# An antibody Fv against a DUF6894 protein

The starting design is an antibody Fv modelled against a DUF6894 domain-containing protein from the Rhizobium/Agrobacterium group. Its heavy-chain loops lie across a helix, neighbouring strands and an acidic loop of the target, with the light-chain CDR3 alongside.

Starting design: VH: QVQLVQSGAEVKKPGASVKVSCKASGYTLDYIKIHWVRQAPGQGLEWMGYIRMFNGFTKYNEKFKGKATMTSDTSASTAYMELSSLRSDDTAVYYCARFSSSTRYLAYWGQGTTVTVSS VL: DIVMTQSPSTLSASVGDRVTITCKASQSISSYLAWYQQKPGKAPKLLISDADTLESGVPSRFSGSGSGTEFTLTISSLQPDDFATYFCQQDRSDPYTFGQGTKLEIK

Target: MPRFYFNILSEAGSLDDWEGTELADLDAARVEAVRDARALMSSAVLLGYDISSRSVEIRNETGDILLVLPFAEAVKPMG

Here is the predicted structure of the unmutated complex.
Amino acid sequence: MPRFYFNILSEAGSLDDWEGTELADLDAARVEAVRDARALMSSAVLLGYDISSRSVEIRNETGDILLVLPFAEAVKPMG
Amino acid sequence: QVQLVQSGAEVKKPGASVKVSCKASGYTLDYIKIHWVRQAPGQGLEWMGYIRMFNGFTKYNEKFKGKATMTSDTSASTAYMELSSLRSDDTAVYYCARFSSSTRYLAYWGQGTTVTVSS
Amino acid sequence: DIVMTQSPSTLSASVGDRVTITCKASQSISSYLAWYQQKPGKAPKLLISDADTLESGVPSRFSGSGSGTEFTLTISSLQPDDFATYFCQQDRSDPYTFGQGTKLEIK
């Protein structure tokens, strides 16, 4: 089972995922990254902050970047 | 600064259920997994699974599927593990644990919750 | 599941002895191996991560080695405080299995 690492990128730097998560494939990892981004934004909005400029960076075990998902792409703008 | 505080000891009869809590302090929302580990009396450690606190994703050791249900309450920084249809061989100490920010292994452990199932 | 087999199950030794505990994996786990110490009535304490990396605050008499399928925990000069049960754990692949434990008895 491949292991994926979900780092949070911001203007202040990166928050690195040292544990990683075993998932079936990159599609599954993308789903988890979308869920993480939505949950983080939800909590930030309740505190009055907009963190949609952040991104989730997905890496494999050898450190290769597989995908960079901007938080803004995890939600659909409505207004 | 991370502290895991578990709920107190429980004594149950066969067929009942129990819900153990694990409250994290020093909370960060980003990548906290809470792992659950079982230790029967005089026995070794068994990994039961984990929950990603923020989004509720769970991974179970197949041995405990149907026995254990892991949930979380993000606003309370608390993970829960419910054991159903208790049997005497479910008697054990149940630990919650997590990785530190600088290591891949279980660096922080709760104090353990003793669940005793007696007929 | 990856089976982790520790040996010996029980080890009796005297203060000052050099002791070695081994852990064998049923398949390669690279270096994804941790060692824990557990005293009666207490939660396990992480000693060694990634097979050979000593955790902060752990005495330098503890060391770990190995890769692939065979791993060792060594205590170079046994102290009274080292009386405990020791567990290895792999985190290469879920379920993240533990070894059955080695009880170190000081005599």
């Amino acid at each position: 089972m491949p292991r994926f690492y979900f780092n949070i990128l911001s203007e202040a730097g990166s928050l690195d995922d040292w544990e990683g998560t075993e998932l079936a494939d990159l599609d599954a990892a993308r789903v988890e990254a979308v869920r993480d981004a939505r949950a983080l934004m939800s909590s930030a909005v309740l505190l009055g902050y907009d963190i949609s400029s952040r991104s989730v960076e997905i890496r494999n075990e050898t450190g290769d970047i597989l995908l960079v998902l901007p938080f803004a792409e995890a939600v659909k703008p409505m207004g | 600064q991370v502290q895991l505080v578990q709920s107190g000891a429980e004594v149950k009869k066969p067929g009942a259920s129990v819900k153990v809590s694990c409250k994290a302090s020093g909370y960060t929302l980003d990548y906290i997994k809470i792992h659950w580990v079982r230790q029967a009396p005089g026995q070794g450690l068994e990994w039961m699974g984990y929950i990603r606190m923020f989004n509720g994703f769970t991974k179970y050791n197949e041995k405990f599927k149907g026995k254990a249900t892991m949930t979380s309450d993000t606003s309370a920084s608390t993970a829960y593990m419910e054991l159903s249809s208790l049997r005497s061989d479910d008697t054990a100490v149940y630990y919650c644990a997590r990785f530190s920010s600088s290591t891949r292994y279980l660096a922080y452990w709760g104090q353990g919750t003793t669940v005793t199932v007696s007929s | 599941d990856i089976v982790m087999t520790q040996s010996p199950s029980t080890l009796s030794a005297s203060v000052g002895d050099r002791v070695t505990i081994t852990c064998k994996a049923s398949q390669s786990i690279s270096s994804y191996l941790a060692w824990y110490q557990q005293k009666p009535g207490k939660a396990p304490k992480l000693l060694i991560s990634d097979a050979d990396t000593l955790e902060s605050g752990v005495p330098s008499r503890f060391s770990g080695s190995g890769s692939g399928t065979e791993f060792t925990l060594t205590i170079s000069s046994l102290q009274p405080d080292d009386f405990a049960t020791y567990f290895c754990q792999q985190d290469r692949s879920d379920p993240y299995t533990f070894g059955q434990g080695t009880k170190l008895e000081i005599k």

Residues are numbered sequentially along each chain, not by an antibody scheme. Heavy-chain CDR1 reaches target F6, I8 and L15 in the strands and E19 in the loop. Heavy-chain CDR2 follows the target helix from acidic E32 and D36 to nonpolar A39 and L40, while light-chain CDR3 meets target R3, E22 and E61.

All structures and effects on binding here are computed, not measured. Each step starts from the parent sequence, the best design up to that point.

## Heavy-chain CDR1

Step 1 changes Y to L at heavy-chain position 31, where the tyrosine rests against target F6 and I8. On this prediction, the change would make binding much stronger. The leucine keeps target I8 and trades F6 for D36 and L40, while heavy-chain L29 gains contact with target S43 and A44. A smaller nonpolar side chain probably fits better between strand and helix. L31 enters the parent sequence.

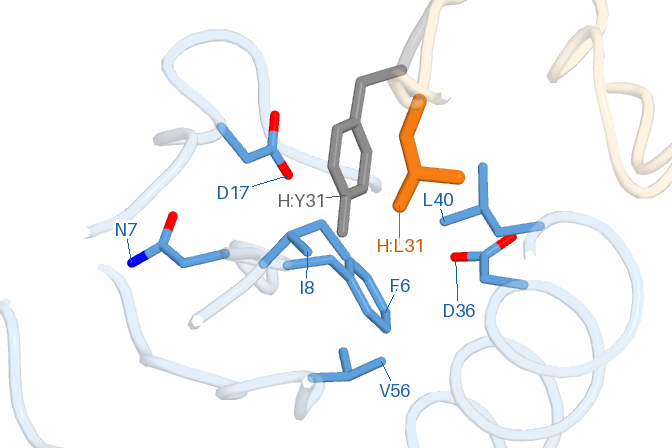
Y (gray) to L (orange) at heavy-chain position 31, with target residues including F6, I8, D36 and L40 in blue. Only one of the repeated predictions is pictured each time, with dashes for its possible hydrogen bonds; a bond that most other predictions lack is treated as absent in the text.

Step 2 changes L to E at heavy-chain position 31, replacing the leucine that touches target I8, D36 and L40. With glutamate, the binder is expected to grip the target far worse. No reliable bound arrangement emerges, but burying a negative charge beside target D36 is plausibly costly. L31 stays.

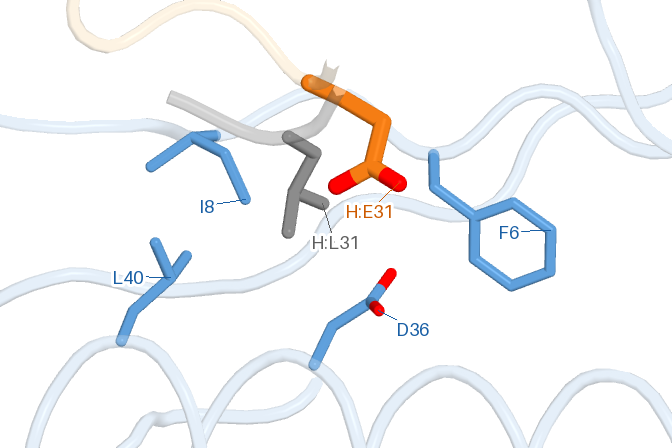
L to E at heavy-chain position 31, with target F6, I8, D36 and L40.

Step 3 changes K to L at heavy-chain position 33. The lysine lies along target E19, forms a salt bridge with it, and hydrogen-bonds to T21 and the G20 backbone. Against the parent sequence, the variant is predicted to bind much more weakly. Leucine still touches E19 but cannot make the polar bonds, which likely explains the loss. K33 stays.

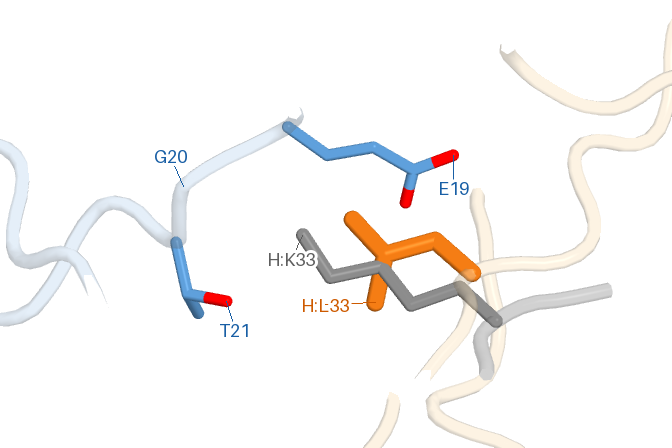
K to L at heavy-chain position 33, with target E19, G20 and T21.

Step 4 changes L to S at heavy-chain position 31, the contact with target I8, D36 and L40. All told, the modelled variant binds far more weakly. Serine holds no lasting contact, and heavy-chain L29 leaves target S43 and A44. Serine seems too small and polar to fill the site, so leucine remains.

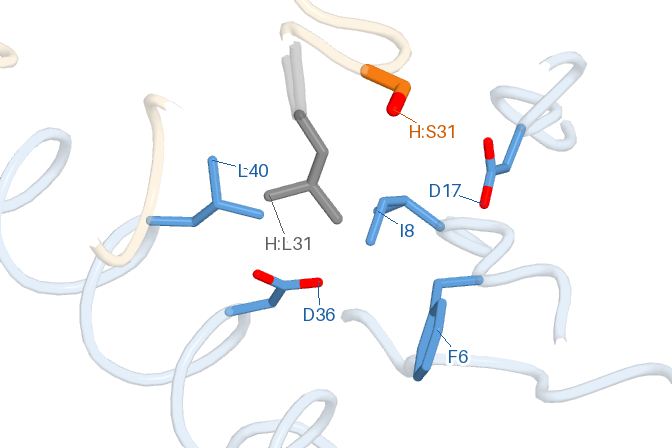
L to S at heavy-chain position 31, with target I8, D36 and L40.

Step 5 changes K to N at heavy-chain position 33, where lysine engages target E19, G20 and T21. Predicted affinity after this change is sharply reduced. Asparagine touches and hydrogen-bonds to E19, but it lacks the charge and appears too short to reach G20 and T21. The parent sequence keeps K33.

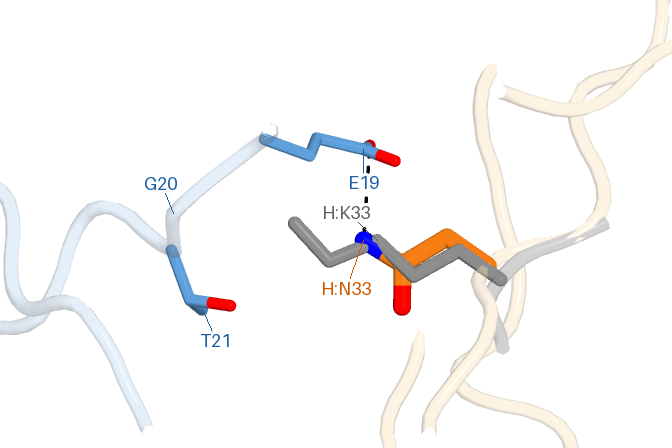
K to N at heavy-chain position 33, with target E19, G20 and T21.

## Around the target's acidic loop

Step 6 changes S to K at light-chain position 93, which only grazes target R3 and E22. The computed outcome is roughly flat for binding. Lysine stays just as peripheral, suggesting that this side chain contributes little, although heavy-chain K59 gains a salt bridge to target E22. The change is not carried forward.

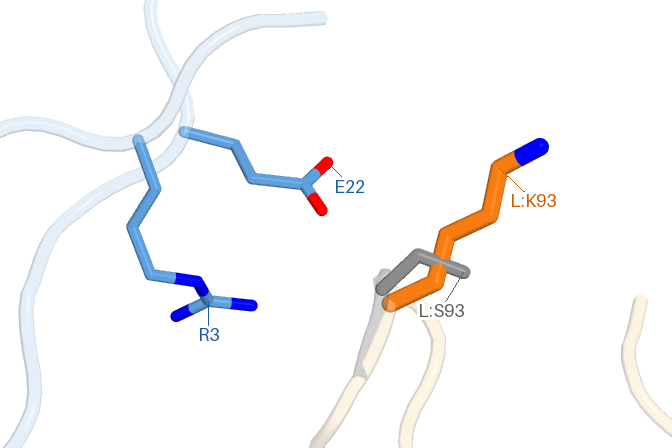
S to K at light-chain position 93, with target R3 and E22.

Step 7 makes two heavy-chain changes, H to N at position 35 and F to W at position 57. The histidine hydrogen-bonds to target E19, and the phenylalanine lies against target L23 and E32. On this prediction, the pair would make binding much weaker. The variant cannot be placed on the target with confidence, so contacts offer no explanation and neither change can be singled out. Both are dropped.

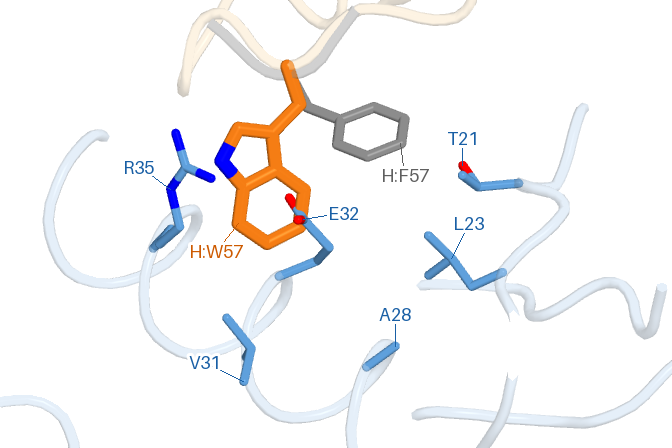
F to W at heavy-chain position 57, with the variant overlaid on the parent's pose near target T21, L23, E32 and R35.

## Heavy-chain CDR2 and CDR3

Step 8 changes N to Y at heavy-chain position 55. The asparagine hydrogen-bonds to target E32 and D36 and leans on R35. With tyrosine, the modelled binder grips the target far worse. The ring touches only target A39, and is probably too bulky to sit where the small amide bonds to both acids. N55 stays.

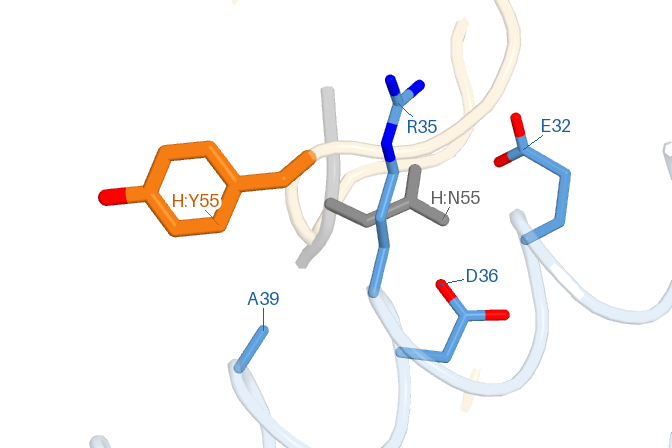
N to Y at heavy-chain position 55, with target E32, R35, D36 and A39.

Step 9 changes F to I at both heavy-chain positions 54 and 99. F54 contacts target L40 and S43, and F99 contacts target E19. Compared with the parent sequence, the variant is predicted to bind much more tightly. I54 now covers target A39 and L40, and I99 still meets E19, though heavy-chain K33 loses its salt bridge there. Compact branched side chains may fit these surfaces better than rings, but the share due to each is unknown. Both join the parent sequence.

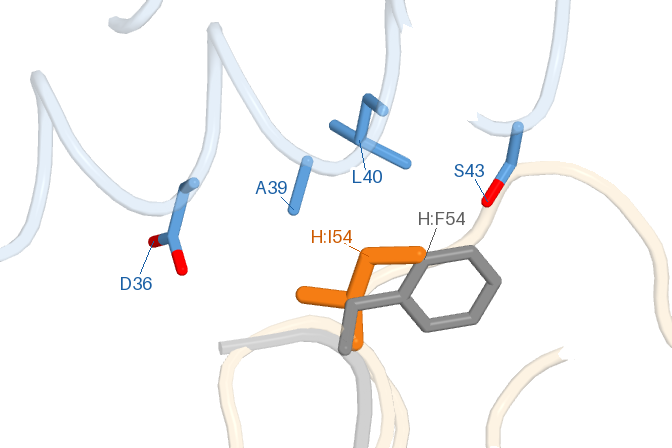
F to I at heavy-chain position 54, with target D36, A39, L40 and S43.

Step 10 changes R to N at heavy-chain position 104, where arginine rests on target W18, close to the like charge of target R3. All told, the variant is expected to bind far more weakly. Asparagine merely brushes target W18 and E19, and heavy-chain L29 loses its contacts with the helix. A long side chain against the tryptophan apparently outweighs any repulsion. R104 stays.

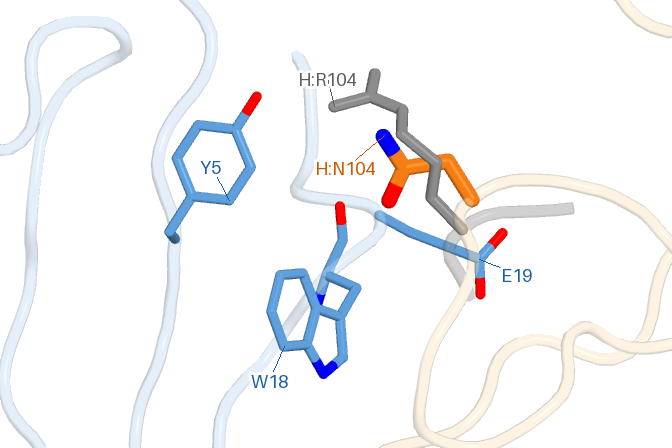
R to N at heavy-chain position 104, with target Y5, W18 and E19.

Step 11 makes two heavy-chain changes, I to Y at position 54 and T to F at position 103. The isoleucine sits on target A39 and L40, while the threonine scarcely reaches target W18. Computed affinity afterwards is greatly reduced. Y54 contacts target A39, L40 and S43, F103 remains marginal, and heavy-chain L29 loses target L47. A ring at position 54 may shift the neighbouring loops, but the paired changes leave the cause open. Neither is kept.

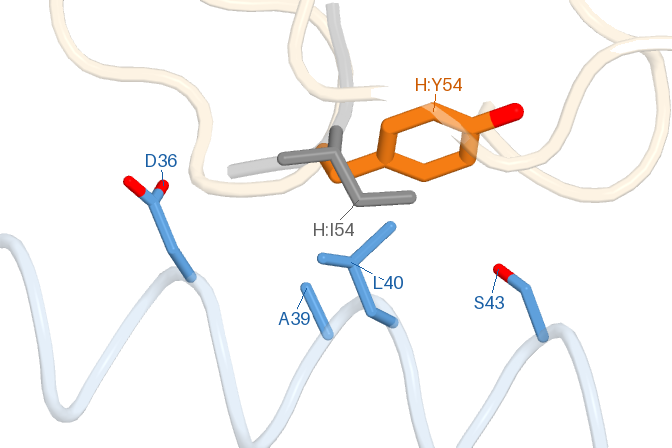
I to Y at heavy-chain position 54, with target D36, A39, L40 and S43.

## Charged contacts and the interface rim

Step 12 changes K to L at heavy-chain position 33, now in a parent sequence whose lysine touches target E19 without a salt bridge and hydrogen-bonds to G20 and T21. The computed outcome is strongly negative for binding. Leucine retains only the E19 contact, which suggests that the hydrogen bonds matter in their own right. K33 stays.

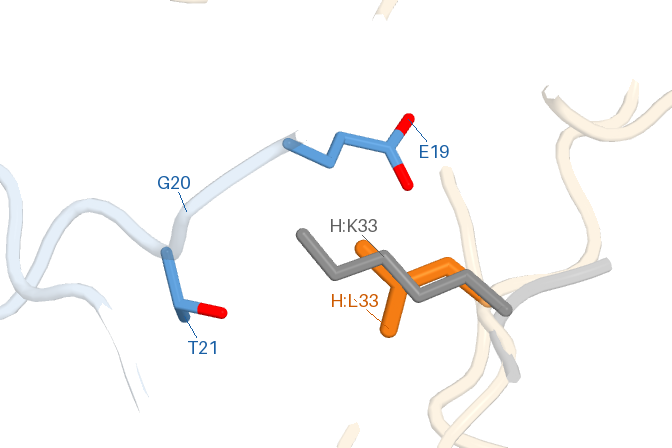
K to L at heavy-chain position 33, beside target E19, G20 and T21.

Step 13 changes R to K at light-chain position 92, which has a salt bridge to target E61 and a backbone hydrogen bond to target R3. On this prediction, the change would leave binding about the same. The backbone bond survives and the salt bridge goes, perhaps offset by a new hydrogen bond from light-chain Y32 to E61. The parent sequence keeps R92.

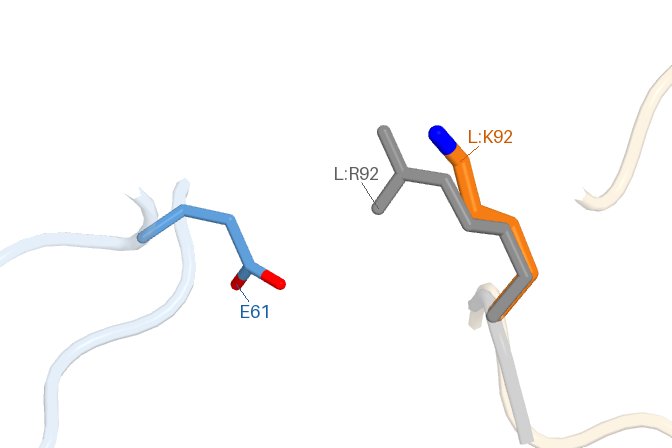
R to K at light-chain position 92, with target E61.

Step 14 changes R to K at heavy-chain position 52, where arginine hydrogen-bonds to target T21 and forms a salt bridge with target D36. With lysine, the binder is predicted to grip the target better. It gives up T21 but pairs with both E32 and D36, probably because its compact charged tip fits between the two acids. K52 is carried forward.

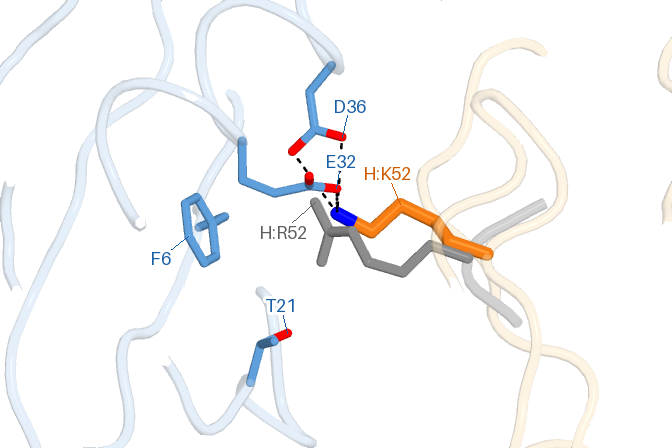
R to K at heavy-chain position 52, with target T21, E32 and D36.

Step 15 changes T to S at heavy-chain position 103 and S to T at light-chain position 93. The former residue skims target W18, and the latter target R3 and E22. Variant and parent sequence are predicted to bind about equally. S103 stays marginal, and T93 adds a hydrogen bond to target E22 that may be too exposed to count for much. Neither change is adopted.

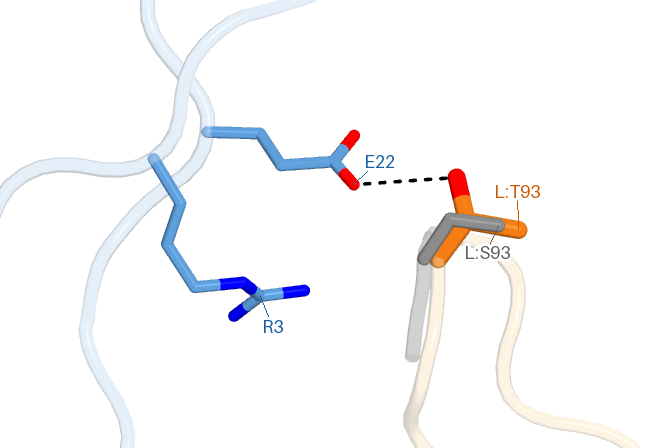
S to T at light-chain position 93, with target R3 and E22.

## The whole interface

The best design of the series is the step 14 variant, carrying heavy-chain L31, K52, I54 and I99 with the starting light chain. It is predicted to bind far better than the starting design, and its interface is modelled with confidence.

Final design: VH: QVQLVQSGAEVKKPGASVKVSCKASGYTLDLIKIHWVRQAPGQGLEWMGYIKMINGFTKYNEKFKGKATMTSDTSASTAYMELSSLRSDDTAVYYCARISSSTRYLAYWGQGTTVTVSS VL: DIVMTQSPSTLSASVGDRVTITCKASQSISSYLAWYQQKPGKAPKLLISDADTLESGVPSRFSGSGSGTEFTLTISSLQPDDFATYFCQQDRSDPYTFGQGTKLEIK

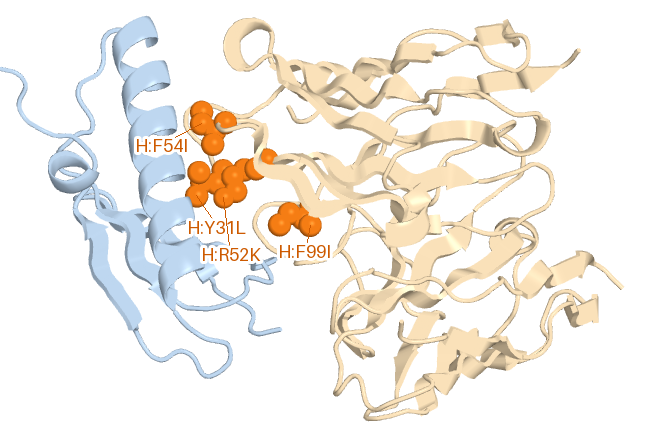
The final complex, with the target pale blue, the binder pale orange and side chains that differ from the start as orange spheres.

On the target's nonpolar surface, the predictions favor medium-sized aliphatic side chains. Heavy-chain L31 spans target I8 and L40, where tyrosine, serine and glutamate all fare much worse, and heavy-chain L29 extends the contact along the helix. Isoleucines at heavy-chain positions 54 and 99 are favored as a pair, the first on target A39 and L40 and the second against E19.

On the acidic surface, the predictions favor well-placed positive charges and hydrogen-bond donors: heavy-chain K33 for target E19, G20 and T21, and heavy-chain K52 and N55 for target E32 and D36. They also favor keeping the long heavy-chain R104 against target W18, and keeping heavy-chain H35 and F57, though these two are tested only together.

The changes to avoid are those that remove these polar bonds, put an acid at heavy-chain position 31, or place a ring at heavy-chain position 31, 55 or possibly 54. The changes tried at light-chain positions 92 and 93, and serine at heavy-chain position 103, make little predicted difference.